# A minibinder against a zinc finger CGNR domain-containing protein

An aspartate, the second of an adjacent pair in a loop, stood out at this site on a zinc finger CGNR domain-containing protein from Actinomycetes. The surface also included prolines, histidines and helical tryptophans. Nothing was assayed: all structures and effects on binding were model predictions.

Target sequence: MRPSVLTSARRAVAVINAFAGDPAPADLAAILRAHGEPDPVALTAEDVDALRAAAVLLREVFVAPDTDGAAAVLNRLLRERTGPLRLTTHGGATGWHPHLDHDDAPWDDWLIASSCLALAVLVWERGRPPGGSCAASRCGNVYLAQGSGIERRYCSRRCATRERVAAHRRARTAGPRAGRDGDDRLN

Starting binder, 93 residues: MSEELRAAIERIAEAAVREALEAGVPPEEVAEGERRHRAYIAEELRELYERLERRGELSEEQIEQLLTRFAARLWHYWQTAMIERHRERLARA

Co-folded model of the target and the binder:
Amino acid sequence: MRPSVLTSARRAVAVINAFAGDPAPADLAAILRAHGEPDPVALTAEDVDALRAAAVLLREVFVAPDTDGAAAVLNRLLRERTGPLRLTTHGGATGWHPHLDHDDAPWDDWLIASSCLALAVLVWERGRPPGGSCAASRCGNVYLAQGSGIERRYCSRRCATRERVAAHRRARTAGPRAGRDGDDRLN
Amino acid sequence: MSEELRAAIERIAEAAVREALEAGVPPEEVAEGERRHRAYIAEELRELYERLERRGELSEEQIEQLLTRFAARLWHYWQTAMIERHRERLARA
């Protein structure tokens, strides 16, 4: 797995999850910098609004019910929101690699292009959805699937723990169900 | 091209060069790569400027912001590749 693929995929998740709140432009800029975008990162209010809309579109990949659904969303975005695929070395600075963003891409178009490319590679390499939406009640976050066979259901350990504590609490406060004689708990 | 744009692009180039040197890339290799990449970026920025101006949809300020971001991305790609190649060589040694 190329490091740039995972970096771009993690960046997509971080931006999507930031918009579960109401990030200030500086908070969003810090997220982009933390995920590899070089200084300067100057975001206008218009850029933030456009990135919010891009995050809504990208979120559709993560809420898709299966791999076919995720691929269908990616294909639509690749057809409608990215430029044609091209190979480049940036004048010999790098090895040959694909790009989907235009040279003049605004922040939202760039995010969609780089994210869709990365998520498509993950689907291609793994044969499964690149991630999912958190199973914790009232959490709107998404997450990336793990590379192992372990199925992930929560965006964070905090969400997983919160749901386990809530489930334990419900089990302790639930009375015995009516209509059953010989319940083990009665003795 | 405005003097402010030229200064911003120069600062971006200087930062990328500094990062490569700080990562241990040999100075001679950095100097050669910098020379080549400056020539490449100058041509890429000129071409992008002409395309954006021909379309007539953007203000000069918007065009300069796009040029600055494009330069930053190209220098970052260069910086990352220089450092990665260097680290790969050290790991094989």
């Amino acid at each position: 797995m190329r490091p740039s693929v995972l970096t771009s995929a993690r960046r997509a998740v971080a931006v999507i999850n930031a918009f579960a709140g109401d990030p200030a432009p500086a908070d969003l800029a810090a997220i982009l910098r933390a995920h590899g975008e070089p200084d300067p990162v100057a975001l206008t209010a218009e850029d933030v609004d456009a990135l919010r809309a891009a995050a809504v579109l990208l979120r559709e990949v993560f809420v898709a019910p299966d791999t076919d659904g995720a691929a269908a969303v990616l294909n639509r975005l690749l057809r409608e929101r990215t430029g044609p695929l091209r190979l480049t070395t940036h004048g010999g600075a790098t090895g040959w690699h694909p790009h989907l963003d235009h040279d003049d891409a605004p922040w939202d178009d760039w995010l969609i292009a780089s994210s869709c490319l990365a998520l498509a590679v993950l689907v291609w390499e793994r044969g499964r959805p690149p991630g999912g939406s958190c199973a914790a009640s009232r959490c709107g976050n998404v997450y990336l699937a793990q590379g192992s066979g372990i199925e992930r259901r929560y965006c964070s350990r905090r969400c997983a723990t919160r749901e386990r504590v809530a489930a334990h609490r419900r089990a302790r406060t639930a009375g015995p169900r009516a209509g059953r004689d010989g319940d083990d708990r009665l003795n | 091209m405005s003097e402010e744009l030229r200064a911003a692009i120069e600062r971006i180039a200087e930062a990328a060069v500094r990062e490569a040197l700080e990562a241990g890339v040999p100075p001679e290799e950095v100097a050669e790569g910098e020379r080549r990449h400056r020539a490449y970026i100058a041509e890429e920025l000129r071409e992008l400027y002409e395309r954006l101006e021909r379309r007539g949809e953007l203000s000069e300020e918007q065009i300069e912001q796009l040029l600055t971001r494009f330069a930053a991305r190209l220098w970052h790609y260069w910086q990352t590749a220089m450092i990665e190649r260097h680290r790969e060589r050290l790991a094989r040694a």

The binder's second and third helices supplied most contacts, including those to that aspartate, target Asp104. Each mutant was built on and compared with the baseline, the best design up to that point.

## E44P/R55M/R73Q

When E44P/R55M/R73Q was put into the binder, predicted affinity fell sharply. Binder Arg55 and Arg73 had formed salt bridges with target Asp104 and Glu37, respectively. The mutant could not be placed reliably. Losing those charges, plus a proline in helix 2, probably outweighed any relief from removing binder Glu44 near target Asp103.

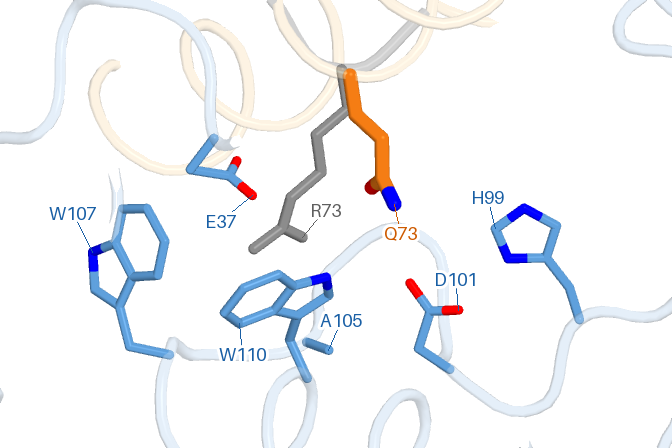
R73Q overlaid on the earlier pose near target Glu37 and Trp110, with the old side chain gray, the new one orange and target residues blue. These views use one predicted model apiece and draw its polar contacts as dashes; some don't hold up in repeat predictions, and the text doesn't count them.

## A72S/R85A

With A72S/R85A, binding was expected to decrease, and the pose became uncertain. Binder Ala72 had grazed target Pro38, Asp39 and Pro40, while binder Arg85 had hydrogen-bonded to the target's Ala93 backbone, which an alanine side chain cannot do. Either mutation could have been responsible.

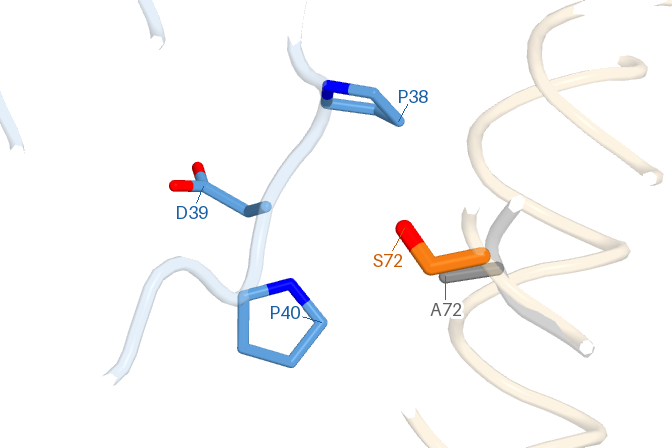
A72S beside target Pro38, Asp39 and Pro40.

## I12W/R69L

For I12W/R69L, the prediction was much weaker binding, with no dependable pose. Binder Ile12 had rested on target Pro40. Binder Arg69 had hydrogen-bonded to the target's Ala105 backbone and lain against Pro106 and Trp107. Leucine could not supply that bond, and tryptophan may have been too bulky.

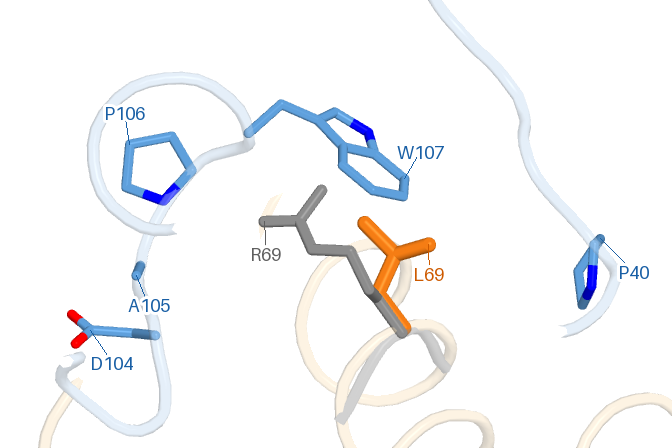
R69L overlaid on the earlier pose near target Ala105, Pro106 and Trp107.

## I12L/R51N/L66E

Introducing I12L/R51N/L66E lowered predicted affinity and left the placement unresolved. Binder Ile12 had touched target Pro40, Arg51 had paired with target Asp103, and Leu66 had leaned on target Asp104. Removing a positive charge and adding a negative one probably suited this acidic loop poorly.

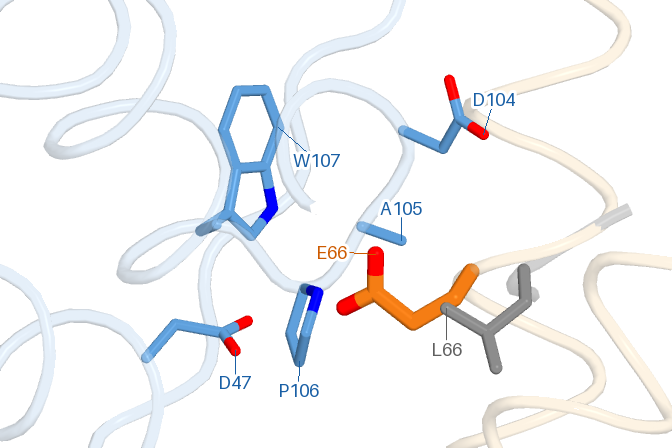
L66E near target Asp104, Ala105 and Pro106.

## F70R/H76N

Once F70R/H76N was made, binding was expected to increase greatly, and this mutant became the baseline. Binder Arg70 kept phenylalanine's packing against target Asp103 and added a salt bridge to it. Binder Asn76, like the histidine, hydrogen-bonded to the target's Gly36 backbone and touched Pro38. Binder Arg69 lost contact with target Pro106. The new charge pair was the likeliest explanation, though neither mutation was tried alone.

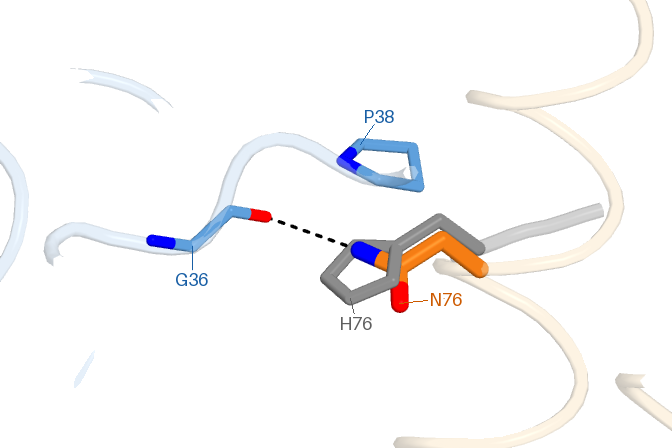
H76N beside target Gly36 and Pro38.

## H37R/Q65R/L66R

The predicted call on H37R/Q65R/L66R was stronger binding, so it was carried forward. Binder Arg37 hydrogen-bonded to the backbone of target His90, which histidine had only brushed. Binder Arg66 replaced a marginal leucine contact by bonding to the target's Asp104 backbone and lying against Pro106. Binder Arg65 just reached the target around Thr44, where glutamine had made no lasting contact. Long donor side chains seemed suited to the exposed backbone.

Elsewhere, binder Tyr40 gained a bond to the target's Gly91 backbone and Arg73 met target Pro38. Binder Arg51, Leu74 and Asn76 lost their respective interactions with target Asp103, His90 and Gly36.

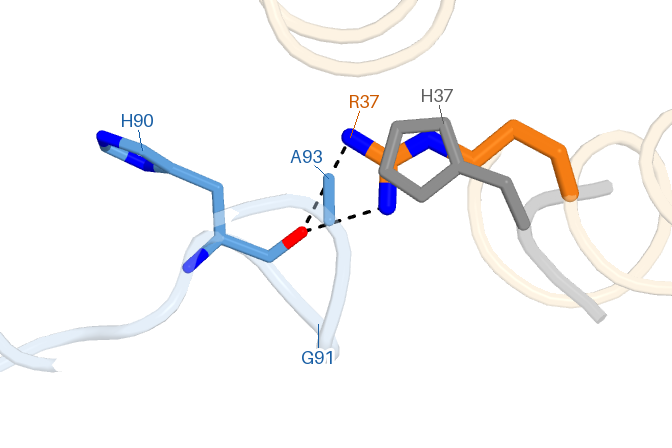
H37R near target His90, Gly91 and Ala93.

## Q62R/R69W

When Q62R/R69W went in, modelled affinity dropped steeply. Binder position 62, previously unengaged, gained a salt bridge to target Glu46. Binder Trp69 lay against target Pro106, Trp107 and Trp110 but gave up arginine's bond to the Ala105 backbone. The added contacts apparently could not replace that bond and charge.

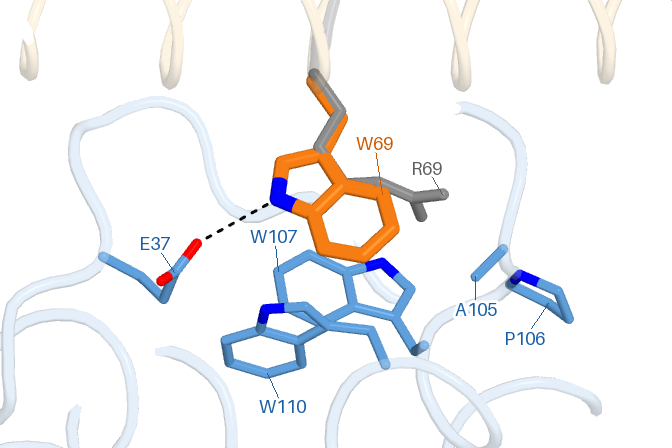
R69W among target Ala105, Pro106, Trp107 and Trp110.

## R37F/I41V/R73H

With R37F/I41V/R73H, binding was expected to decrease greatly. Binder Phe37 touched target Ala93 instead of bonding to the His90 backbone. Binder His73 reduced the salt bridge with target Glu37 to a hydrogen bond and no longer reached Trp110. Binder position 41 made no lasting target contact either way, so the lost arginines were the probable cause.

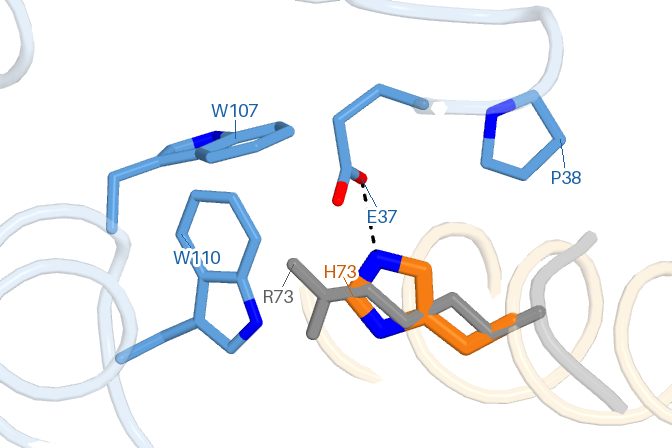
R73H near target Glu37, Pro38 and Trp110.

## L48E/R69H/R73L

For L48E/R69H/R73L, the prediction was much weaker binding, without a trustworthy pose. Glutamate replaced a binder leucine that had sat against target Asp104, inviting repulsion. The mutant also removed the arginines that had engaged target Ala105, Trp107, Glu37 and Trp110. Any of these changes could have contributed.

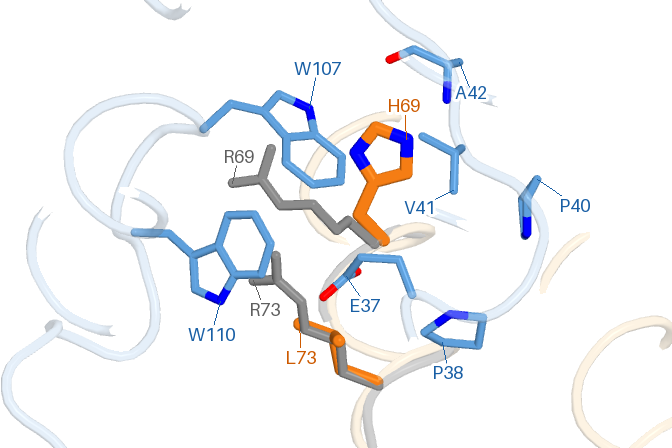
R73L and R69H overlaid on the earlier pose near target Glu37, Trp107 and Trp110.

## R37Q/R65Q

Putting R37Q/R65Q into the binder cut predicted affinity sharply. Binder Gln37 only skimmed target His90 and Ala93, losing the backbone bond, and binder Tyr40 lost its bond to target Gly91. Binder Gln65 gave up a faint contact around target Thr44. Position 37 looked the more important, perhaps because glutamine lacked arginine's reach.

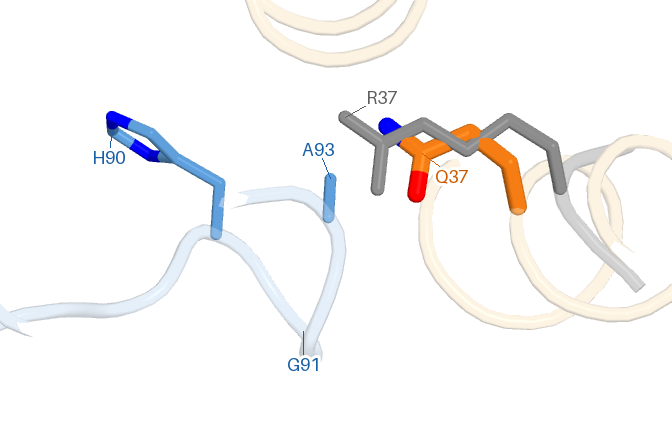
R37Q near target His90, Gly91 and Ala93.

## R65L/R66K/R69K

Once R65L/R66K/R69K was made, binding was expected to stay about level, and the baseline was kept. Binder Lys66 and Lys69 preserved the bonds to the target's Asp104 and Ala105 backbone and the contact with Trp107, though not with Pro106. Binder Leu65 made no lasting contact. A long, positive donor apparently sufficed at 66 and 69, while Arg65 seemed dispensable.

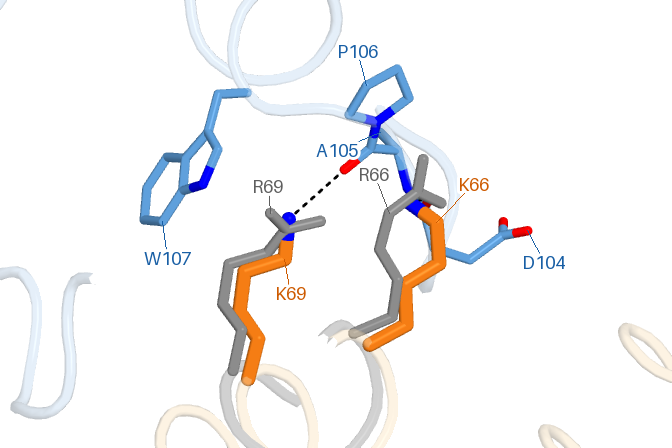
R69K and R66K along target Asp104, Ala105, Pro106 and Trp107.

## R51G/R65I/R66Q

The predicted call on R51G/R65I/R66Q was a large loss of binding. Binder Gly51 gave up a salt bridge, by then made with target Asp104, and Gln66 merely grazed that aspartate instead of bonding to its backbone. Binder Ile65 lost a faint contact, as leucine had, so the charges removed near target Asp104 were the likelier cause.

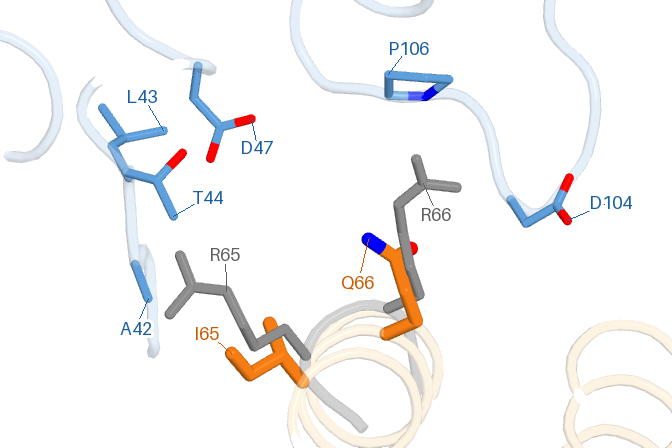
R66Q and R65I with target Thr44, Asp104 and Pro106.

## L48M/A81G

When L48M/A81G was introduced, predicted affinity rose, making this the new baseline. Binder Met48 lay across target Asp103 and Asp104, where leucine had reached only Asp104. Binder Gly81 brushed target Ala93 as alanine had, and binder Arg65 settled against target Thr44. Methionine's flexible, uncharged chain may have fitted the loop better, though its effect was not isolated.

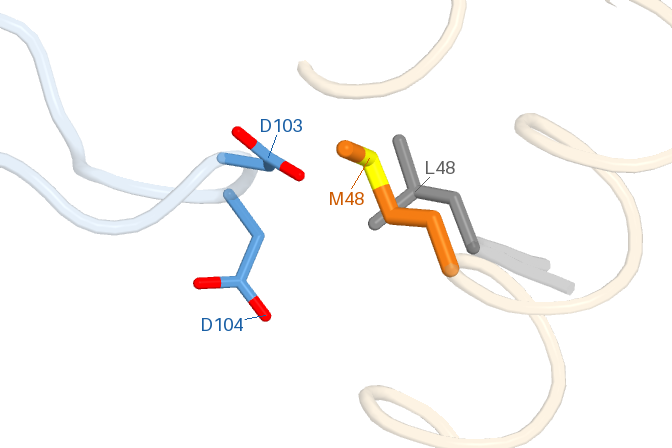
L48M beside target Asp103 and Asp104.

## R55K/A72G

With R55K/A72G, binding was expected to decrease. Binder Lys55 retained the salt bridge to target Asp104, while Gly72 still grazed target Pro38 and Asp39 but no longer Pro40. These small contact changes did not clearly explain the result; glycine may have loosened helix 3.

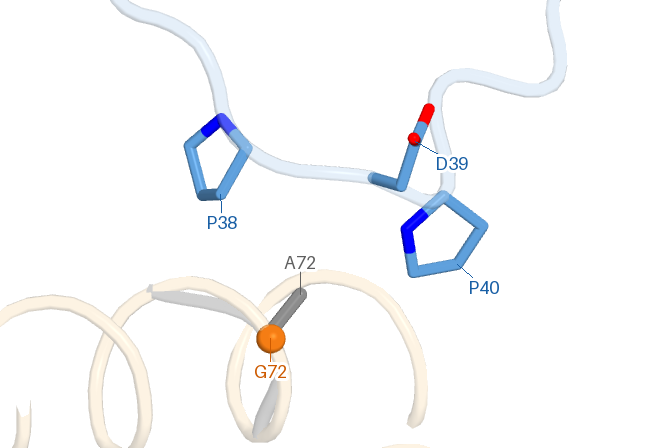
A72G beside target Pro38, Asp39 and Pro40.

## R65G/A72L

For R65G/A72L, the prediction was weaker binding. Binder Gly65 lost the contact with target Thr44. Binder Leu72 pressed on target Pro40, which alanine had only skimmed, while binder Ile12 lost its hold on that proline. The larger side chain may simply have traded one contact for another.

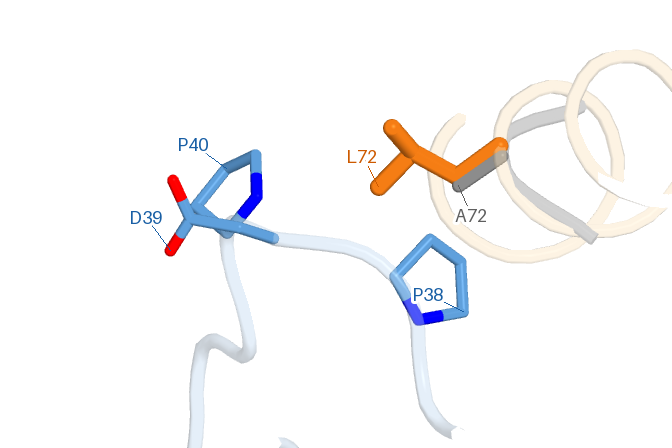
A72L beside target Pro38, Asp39 and Pro40.

## R55I/R66Y

Adding R55I/R66Y lowered predicted affinity greatly and left no reliable pose. Binder Arg55 had paired with the side chain of target Asp104, and Arg66 had bonded to its backbone. Neutral replacements probably left that aspartate poorly complemented.

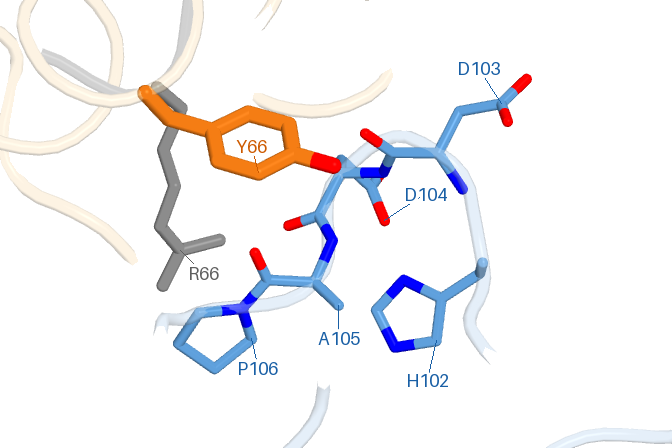
R66Y overlaid on the earlier pose near target Asp103, Asp104 and Pro106.

## The resulting design

The best design carried H37R/L48M/Q65R/L66R/F70R/H76N/A81G. It was predicted to bind far better than the start, with a confidently modelled interface.

Final sequence: MSEELRAAIERIAEAAVREALEAGVPPEEVAEGERRRRAYIAEELREMYERLERRGELSEEQIERRLTRRAARLWNYWQTGMIERHRERLARA

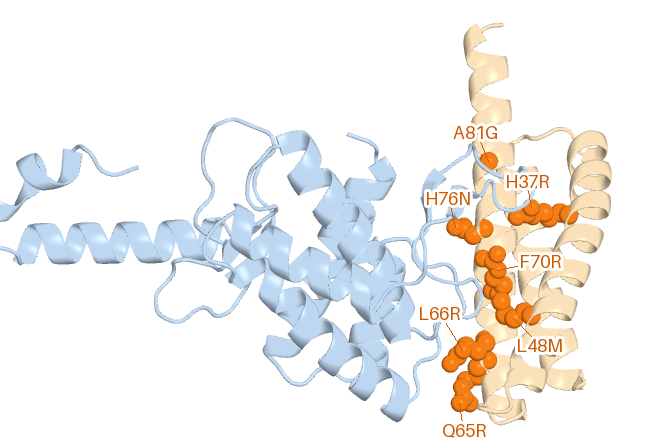
The whole final complex, with the target pale blue, the binder pale orange and side chains that differ from the start as orange spheres.

## What the predictions favored

Above all, the predictions favored positive side chains around the target's acidic residues. Binder Arg51 and Arg55 paired with target Asp104, Arg70 with Asp103, and Arg73 with Glu37. Binder Arg69 ended up paired with Glu37 too, and Arg69 and Arg73 lay against target Trp107 and Trp110, respectively.

Long hydrogen-bond donors suited the target's backbone: binder Arg37 at His90 and Arg66 at Asp104. Lysine was tolerated at binder positions 66 and 69. Uncharged side chains completed the fit, with binder Met48 and Leu52 on the aspartate loop, Tyr40 and Tyr77 around target His90, and Ile12, Thr68 and Asn76 on target Pro38 or Pro40.

The predictions disfavored new acids near the aspartate pair and neutral replacements for the arginines at binder positions 37, 51, 55, 66, 69 and 73, even ones that added packing. Every mutant replacing binder Ala72 also fared worse. Because mutations always came in groups, these preferences remained inferences.